Shaping an antibody interface for BamE

BamE is a subunit of the beta-barrel assembly machine, which inserts proteins into the bacterial outer membrane. The target here comes from Ferrimonas, and its sequence may cover only one domain: MRWMGITVAALLLLSGCSRITQDNYDKLELGMSKADVEAVIGRADDCSGSMGTETCVWGTDQRQIKVGFAADRAMLFTHKGL

The binder is an antibody Fv with heavy (HC) and light (LC) chains, each numbered sequentially. It starts as: VH: EVQLVESGGGLVQPGGSLRLSCAASGFTLSGYFIHWVRQAPGKGLEWVARIKASVGIINYADSVKGRFTISADTSKNTAYLQMNSLRAEDTAVYYCARYFDLIRGDTPDYWGQGTLVTVSS VL: DIQMTQSPSSLSASVGDRVTITCRASQDILILLAWYQQKPGKAPKLLIYSASSLQSGVPSRFSGSGSGTDFTLTISSLQPEDFATYYCQQYQPSPLTFGQGTKVEIK

Here is the predicted structure of the unmutated complex.
């Protein structure tokens, strides 16, 4: 019983992180819309910005992708922990 | 030192086929976009196709879609352009290139010296 | 597809001249615009990326400006090694398109 419960929880956690990967990051390109980026790496966890700019973060402080948008066009990319 | 060397150009009749090679050294080809760009005699540059083999991204210009196939062999660190149903307007010097990649922080571009393809009767 | 139109198609200039080449995109490309130099018998060489960022090793007499649809390459004081053909190129994901080129010749 303890093994089955741990296995289910571990699988769900791994499933939640599968789209924040180096391979998926390598599919991103300058000029993609936010929707295009989300089609590759999933919905952003947090976004902030003003006046036609937006910066979105996927993942955690340890393992993340960050994308900066101007006029809904991806212009800056960073990643860590992938 | 990063280098790209094209080969396989030559004279071919309309409707014929030819395969170009782009041999890469000094970097792992599959991790980058490799582009084919052509230049007809006395004319400007025309983008043809690109591949990023590690993630399976391939795109073609409309002018070659359905006739040309881009591919890569990672074990040989080489990209290829298979050209079928060749026409006179395909006559050009064909360059392969590793474009600058701002996402990877690789701002230098690298180009081969080109290989000439002549399509004539 | 995005059409890139350069002007002029050719020009003649003397060493020391200021040279200006323009490039117009058929739709808004923000700053996703590069400039290339090509000398006869040679492959193209990147000069400018992101409309105005100078590639390492390129002399500071080269500069780029513009955003949206209208872009300019300027050579502030033309040198003998600058006689070449210049291309603008938009690099949205795909398809990529070049301008038709501007040939800069010695007067």
């Amino acid at each position: 019983m303890r093994w089955m419960g741990i296995t289910v929880a571990a699988l769900l956690l791994l499933s939640g992180c599968s789209r924040i990967t180096q391979d998926n990051y390598d599919k991103l390109e300058l000029g993609m819309s936010k929707a295009d980026v989300e089609a590759v790496i999933g919905r952003a966890d947090d976004c902030s910005g003003s006046m036609g700019t937006e910066t979105c973060v996927w993942g955690t402080d340890q393992r993340q992708i960050k994308v900066g948008f101007a006029a809904d066009r991806a212009m800056l990319f960073t990643h860590k922990g992938l | 030192e990063v280098q790209l060397v094209e080969s396989g150009g030559g004279l071919v009749q309309p409707g014929g086929s030819l395969r170009l090679s782009c041999a890469a050294s000094g970097f792992t080809l599959s991790g980058y976009f490799i582009h084919w760009v052509r230049q007809a005699p006395g004319k400007g540059l025309e983008w043809v196709a690109r591949i990023k083999a590690s993630v399976g991204i391939i795109n073609y210009a409309d002018s070659v879609k359905g006739r040309f196939t881009i591919s890569a062999d990672t074990s040989k660190n080489t990209a290829y352009l298979q050209m079928n149903s060749l026409r006179a307007e395909d006559t050009a010097v064909y360059y392969c290139a590793r474009y600058f990649d701002l996402i990877r922080g690789d701002t230098p571009d690298y180009w081969g010296q080109g290989t000439l393809v002549t399509v004539s009767s | 597809d995005i059409q890139m139109t350069q002007s002029p198609s050719s020009l003649s200039a003397s060493v020391g001249d200021r040279v200006t080449i323009t490039c117009r995109a058929s739709q808004d490309i923000l700053i996703l615009l590069a400039w290339y130099q090509q000398k006869p018998g040679k492959a193209p060489k990147l000069l400018i990326y992101s409309a105005s960022s100078l590639q390492s090793g390129v002399p500071s007499r080269f500069s780029g400006s513009g955003s949206g649809t209208d872009f300019t390459l300027t050579i502030s004081s033309l040198q003998p090694e600058d006689f070449a053909t210049y291309y603008c190129q938009q690099y949205q994901p795909s398809p990529l398109t070049f301008g038709q080129g501007t040939k800069v010749e010695i007067k």

The site on BamE runs from a helix bearing Tyr25, Asp26 and Lys27, through a loop spanning Leu28 to Met32, to strand residues including Arg73, Met75 and Phe77. All structures and binding effects here are computed, not measured. Each variant is compared with the parent sequence, meaning the best design so far.

What do LC Gln92Leu and LC Ser94Arg do in the CDR-L3 binding loop? Predicted binding is stronger, and both substitutions join the parent sequence. LC Gln92 hydrogen bonds to target Arg73, whereas leucine rests against Arg73 and target Gly31. The backbone of LC Asp28 also loses its hydrogen bond to that arginine, and neither residue at LC 94 makes a steady contact. Nonpolar packing may outweigh the lost bonds, but the two substitutions cannot be judged separately.

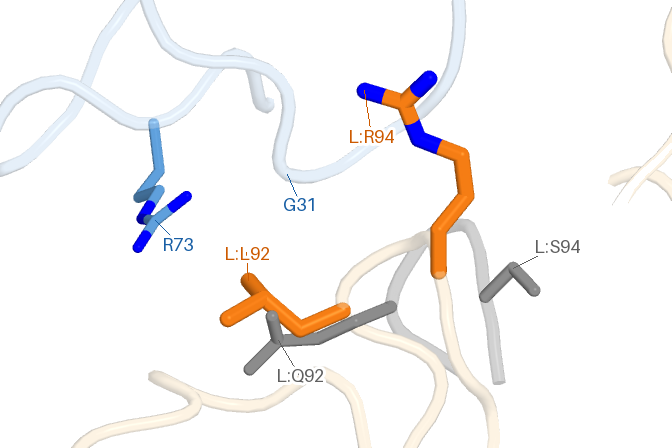
LC Gln92Leu and LC Ser94Arg with target Gly31 and Arg73, showing old side chains in gray, new ones in orange and target residues in blue. The close-ups each come from a single predicted structure, whose polar contacts are dashed; the text follows the consensus of the predictions, so the two can differ.

How about HC Ile57Trp in CDR-H2 with LC Tyr91Ile in CDR-L3? The pair is predicted to destabilize the complex severely and is dropped. In the parent, HC Ile57 lies against target Lys27, while LC Tyr91 only grazes target Leu30. The variant cannot be placed reliably on BamE, so crowding by tryptophan is only a guess.

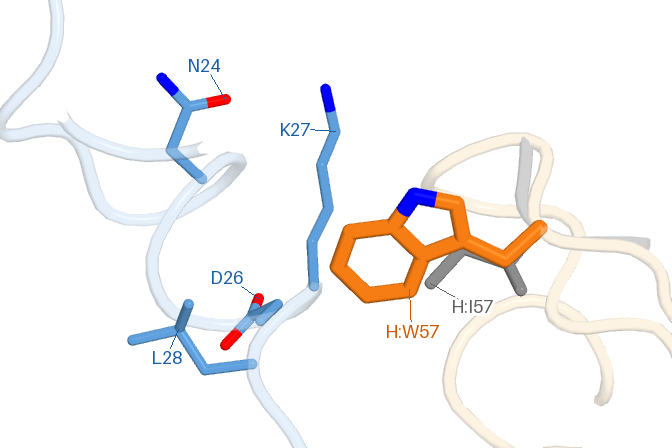
HC Ile57Trp, overlaid on the parent's pose, with target Asn24, Asp26, Lys27 and Leu28.

What follows from HC Lys52Asp in CDR-H2 and LC Leu32Trp in CDR-L1? Predicted binding is far weaker, so the parent stands. HC Lys52 donates a hydrogen bond to the backbone of target Asp26, and LC Leu32 nestles against target Leu30 and Met75. No dependable binding arrangement emerges for the variant. Aspartate cannot donate that bond and may repel the target's aspartate, while tryptophan may overfill the hydrophobic patch.

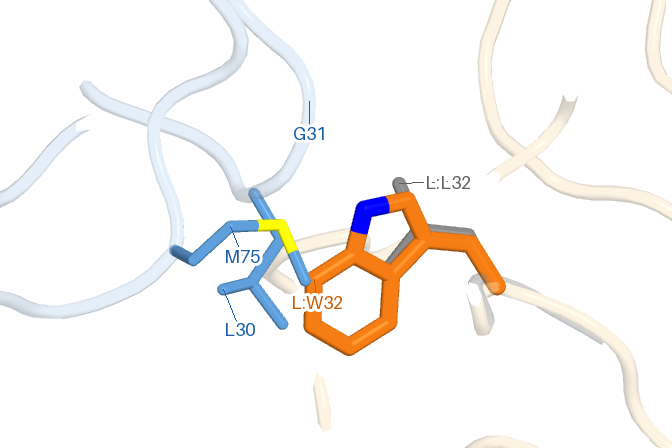
LC Leu32Trp, overlaid on the parent's pose, with target Leu30, Gly31 and Met75.

What if CDR-H2 takes HC Arg50Tyr and HC Val55Asn? Together they are predicted to diminish binding greatly, and neither is kept. Tyrosine lacks the charge behind HC Arg50's salt bridge to target Glu29, and asparagine puts a polar amide where valine touches target Asp23 and Lys27. Either could matter, as the variant's position on the target is uncertain.

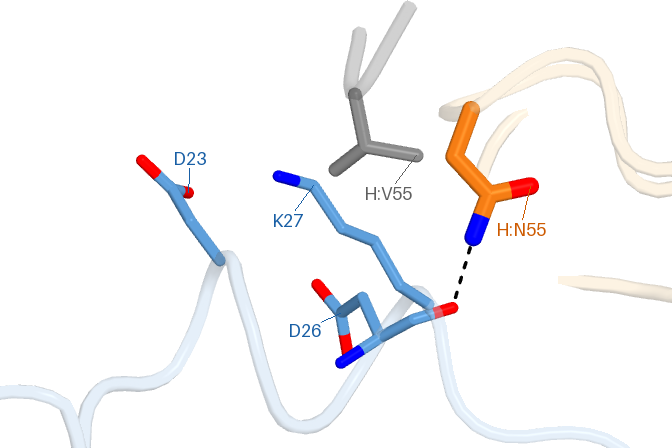
HC Val55Asn with target Asp23, Asp26 and Lys27.

How do HC Leu102Val in CDR-H3 and LC Leu32Val fare? Predicted binding is much weaker, and the leucines stay. Both reach target Leu30 in the parent, but the shorter HC Val102 hardly does, and LC Val32 retains only target Met75. HC Phe33 and LC Pro93 also lose contacts with the target loop. Gains elsewhere, including a salt bridge from HC Arg104 to target Asp26, apparently cannot make up for the looser fit.

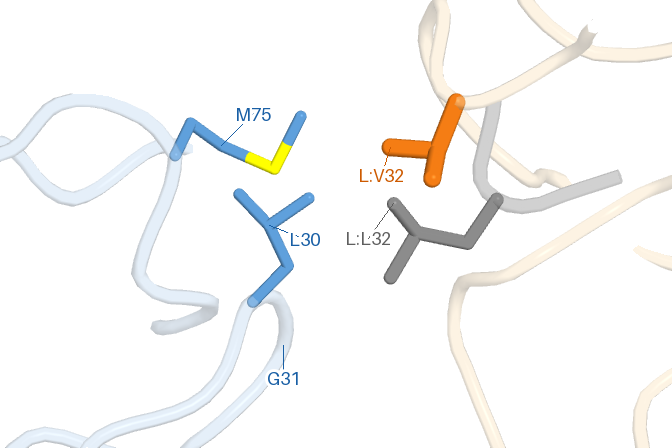
LC Leu32Val with target Leu30, Gly31 and Met75.

What does HC Ile103Trp do on its own in CDR-H3? It is predicted to destabilize the complex sharply and is discarded. Isoleucine fits among target Tyr25, Glu29, Leu30 and Phe77. With tryptophan there is no trustworthy model of the complex, which suggests that its broad, rigid rings do not fit this space.

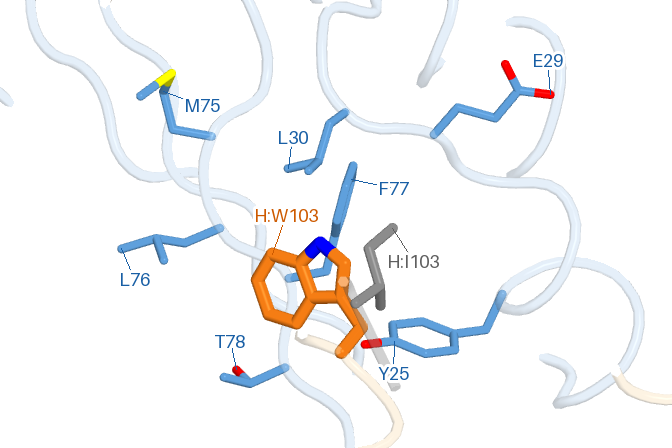
HC Ile103Trp with target residues including Tyr25, Glu29, Leu30 and Phe77.

And HC Ile57Glu, paired with LC Ile31Leu in CDR-L1? The parent remains, because predicted binding is far weaker. The original isoleucines contact target Lys27 and Met75, respectively, and the variant's contacts cannot be assigned with confidence. Glutamate might seem a natural partner for lysine, but lysine's long hydrocarbon stem can also suit a nonpolar neighbor. The altered branching at LC 31 could equally be responsible.

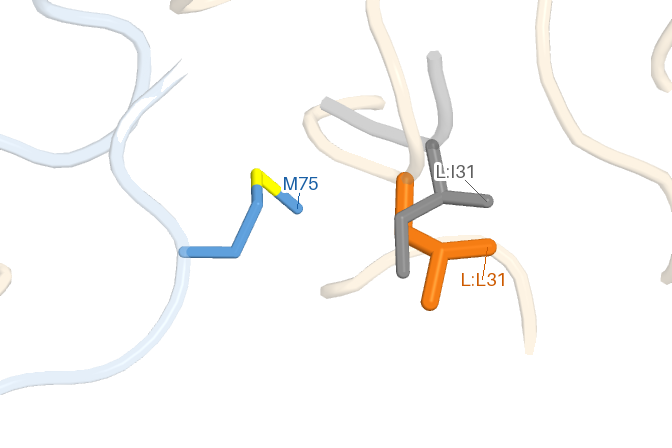
LC Ile31Leu, overlaid on the parent's pose, with target Met75.

What happens when HC Ile57Glu comes with HC Lys52Val? This combination is predicted to diminish binding steeply and is set aside. No clear binding mode appears. Valine cannot reproduce lysine's hydrogen bond to the target Asp26 backbone, and glutamate may again disturb packing at target Lys27, though neither glutamate variant isolates its effect.

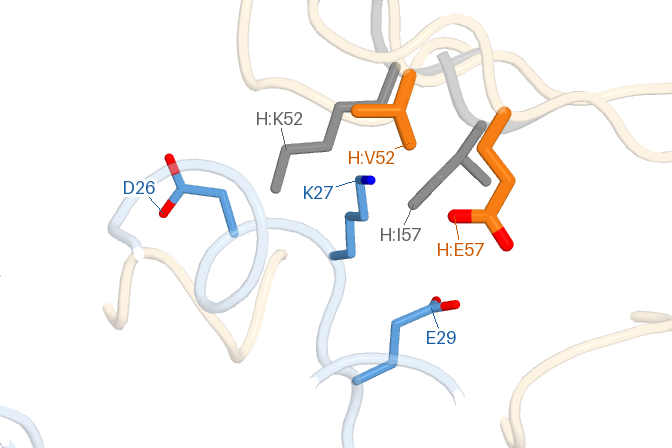
HC Ile57Glu and HC Lys52Val, overlaid on the parent's pose, with target Asp26, Lys27 and Glu29.

What is the effect of LC Leu30Trp in CDR-L1? Predicted binding is much weaker, so leucine is retained. Tryptophan still lies against target Arg73 and Met75, but neighboring LC Ile31 and LC Leu32 both lose contact with that methionine. The larger side chain seems to keep its own place at their expense.

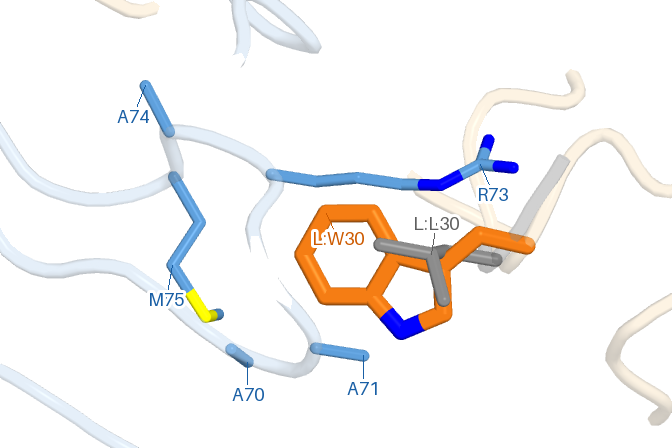
LC Leu30Trp with target Ala70, Ala71, Arg73, Ala74 and Met75.

What does HC Ile103Lys do in CDR-H3? It is predicted to boost binding and enters the parent sequence. Lysine keeps isoleucine's packing against target Tyr25 and Phe77, trades target Glu29 and Leu30 for Leu28, and hydrogen bonds to the backbones of target Tyr25 and Leu28. Its slender, flexible stem probably supplies nonpolar contact while delivering the amino group to backbone carbonyls.

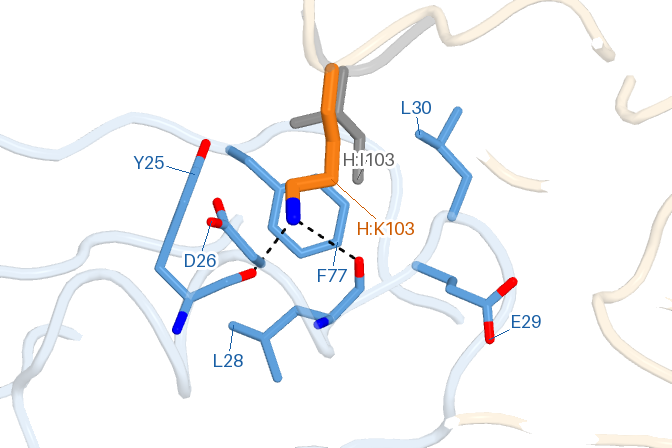
HC Ile103Lys with target residues including Tyr25, Leu28 and Phe77.

How does CDR-H3 respond to HC Leu102Tyr and HC Thr107Asp? The substitutions are predicted to destabilize the complex greatly, and neither carries forward. Tyrosine meets target Leu30 as leucine does, and HC 107 has no lasting target contact before or after. The contacts do not explain this result.

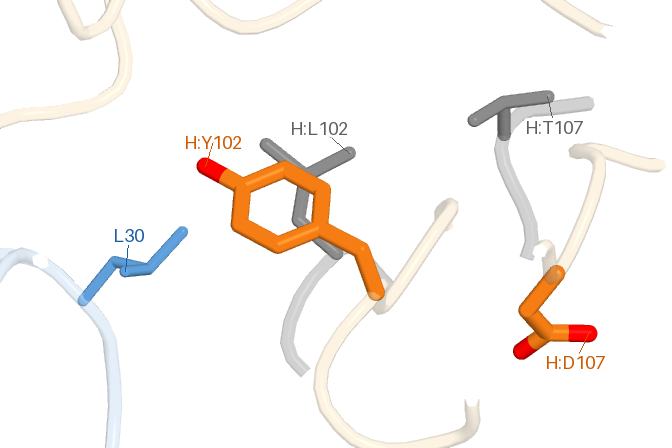
HC Leu102Tyr and HC Thr107Asp with target Leu30.

What comes of HC Asp109Thr in CDR-H3 and LC Pro95Ser in CDR-L3? They are predicted to stabilize the complex, and both pass into the parent sequence. Neither position steadily touches BamE in either form. However, LC Pro93 now reaches target Met32, and LC Arg94 forms a salt bridge with Asp36 in a target helix. Removing a proline may let CDR-L3 settle differently, although the HC substitution could also contribute.

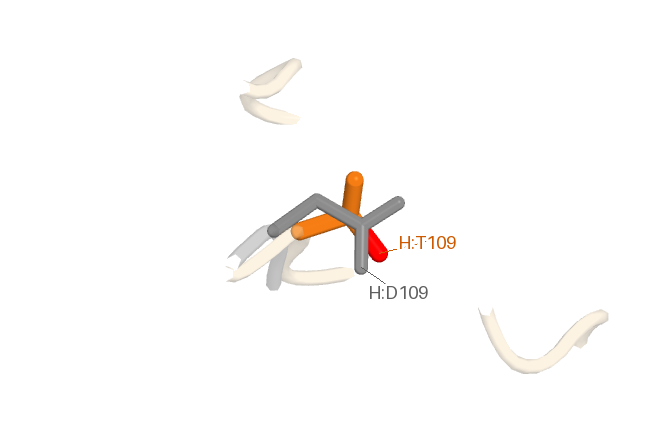
HC Asp109Thr, with no target residue near enough to be drawn.

What about LC Leu92Gln with LC Pro93Asn in CDR-L3? Predicted binding is far weaker, leaving the parent unchanged. There, LC Leu92 contacts target Gly31 and Arg73, and LC Pro93 lies along the target loop from Glu29 to Met32. The variant has no reliable placement. Since the starting design accommodates LC Gln92, suspicion falls on losing proline's compact ring, but that remains an inference.

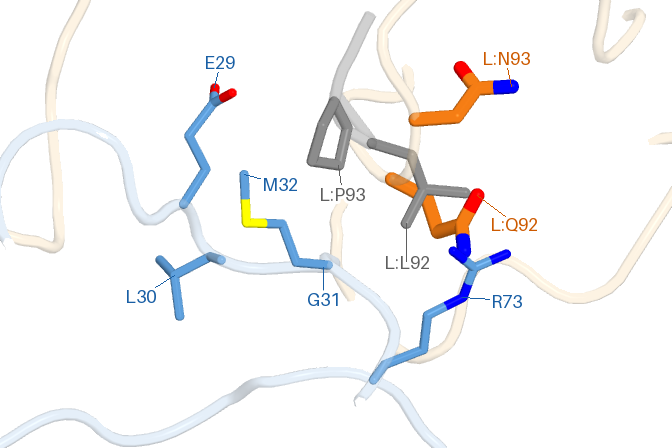
LC Leu92Gln and LC Pro93Asn, overlaid on the parent's pose, with target Glu29 through Met32 and Arg73.

Where do HC Lys52Asn and HC Lys103Trp lead? They are predicted to diminish binding drastically, so both lysines remain. In the parent, each hydrogen bonds to the target backbone. The variant's geometry is unresolved, but asparagine may be too short to reach, and tryptophan at HC 103 is already unfavorable alone.

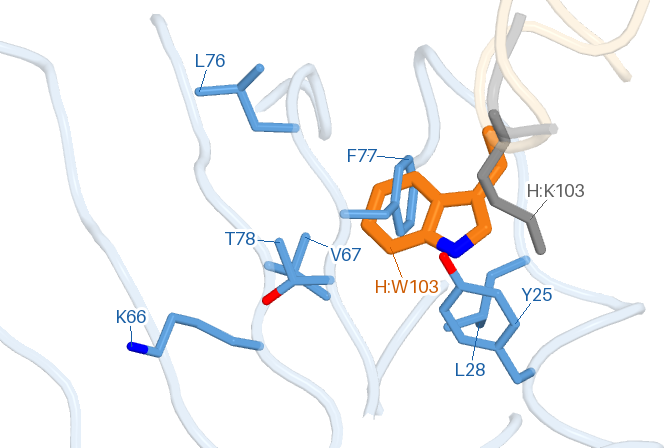
HC Lys103Trp, overlaid on the parent's pose, with target residues including Tyr25, Leu28 and Phe77.

What changes with LC Ile31Val and LC Arg94Pro? Predicted binding is much weaker, and the variant is dropped. Valine only brushes target Met75, where isoleucine packs, and proline removes the salt bridge to target Asp36. LC Leu30, Leu32 and Pro93 also lose touch with target Ala70, Met75 and Leu30, respectively. Both LC loops appear to loosen, and either substitution could be the cause.

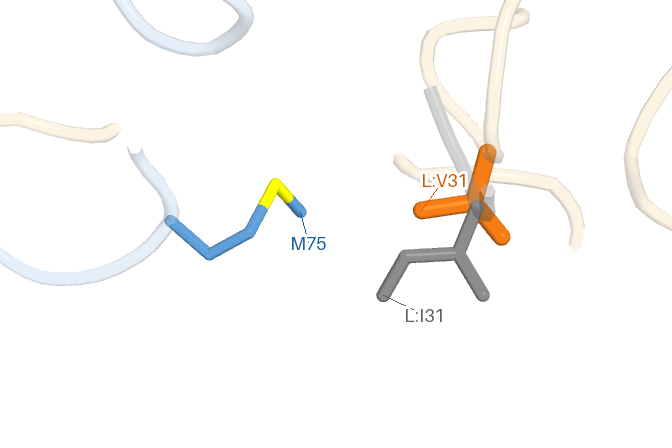
LC Ile31Val with target Met75.

The best design overall carries HC Ile103Lys and Asp109Thr with LC Gln92Leu, Ser94Arg and Pro95Ser. Its modelled interface is confident, and its predicted binding is far stronger than the starting design's. Its sequence is: VH: EVQLVESGGGLVQPGGSLRLSCAASGFTLSGYFIHWVRQAPGKGLEWVARIKASVGIINYADSVKGRFTISADTSKNTAYLQMNSLRAEDTAVYYCARYFDLKRGDTPTYWGQGTLVTVSS VL: DIQMTQSPSSLSASVGDRVTITCRASQDILILLAWYQQKPGKAPKLLIYSASSLQSGVPSRFSGSGSGTDFTLTISSLQPEDFATYYCQQYLPRSLTFGQGTKVEIK

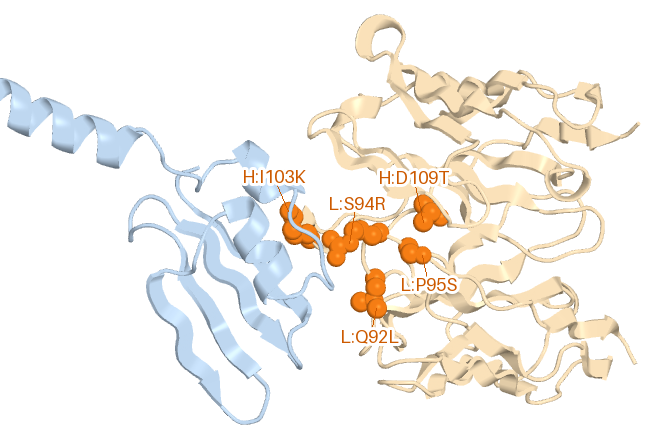
The final complex, with BamE in pale blue, the antibody in pale orange and side chains that differ from the start as orange spheres.

The predictions favor medium-sized aliphatic side chains over BamE's hydrophobic patch: HC Leu102 and LC Leu32 at target Leu30, and LC Leu30, Ile31 and Leu32 around target Met75. LC Leu92 and Pro93 extend that close fit along the target loop, while HC Val55 and Ile57 lie against target Lys27.

The favored polar contacts come from long, positively charged side chains. HC Lys52 and Lys103 reach the target backbone, HC Arg50 pairs with target Glu29 as HC Phe33 packs against it, and LC Arg94 pairs with target Asp36 once HC Thr109 and LC Ser95 are present.

The clearest thing to avoid is tryptophan at HC 103 or LC 30, each tested alone. The paired substitutions also argue, less directly, against shortening the aliphatic side chains, making the packing residues polar, or removing those lysines and arginines.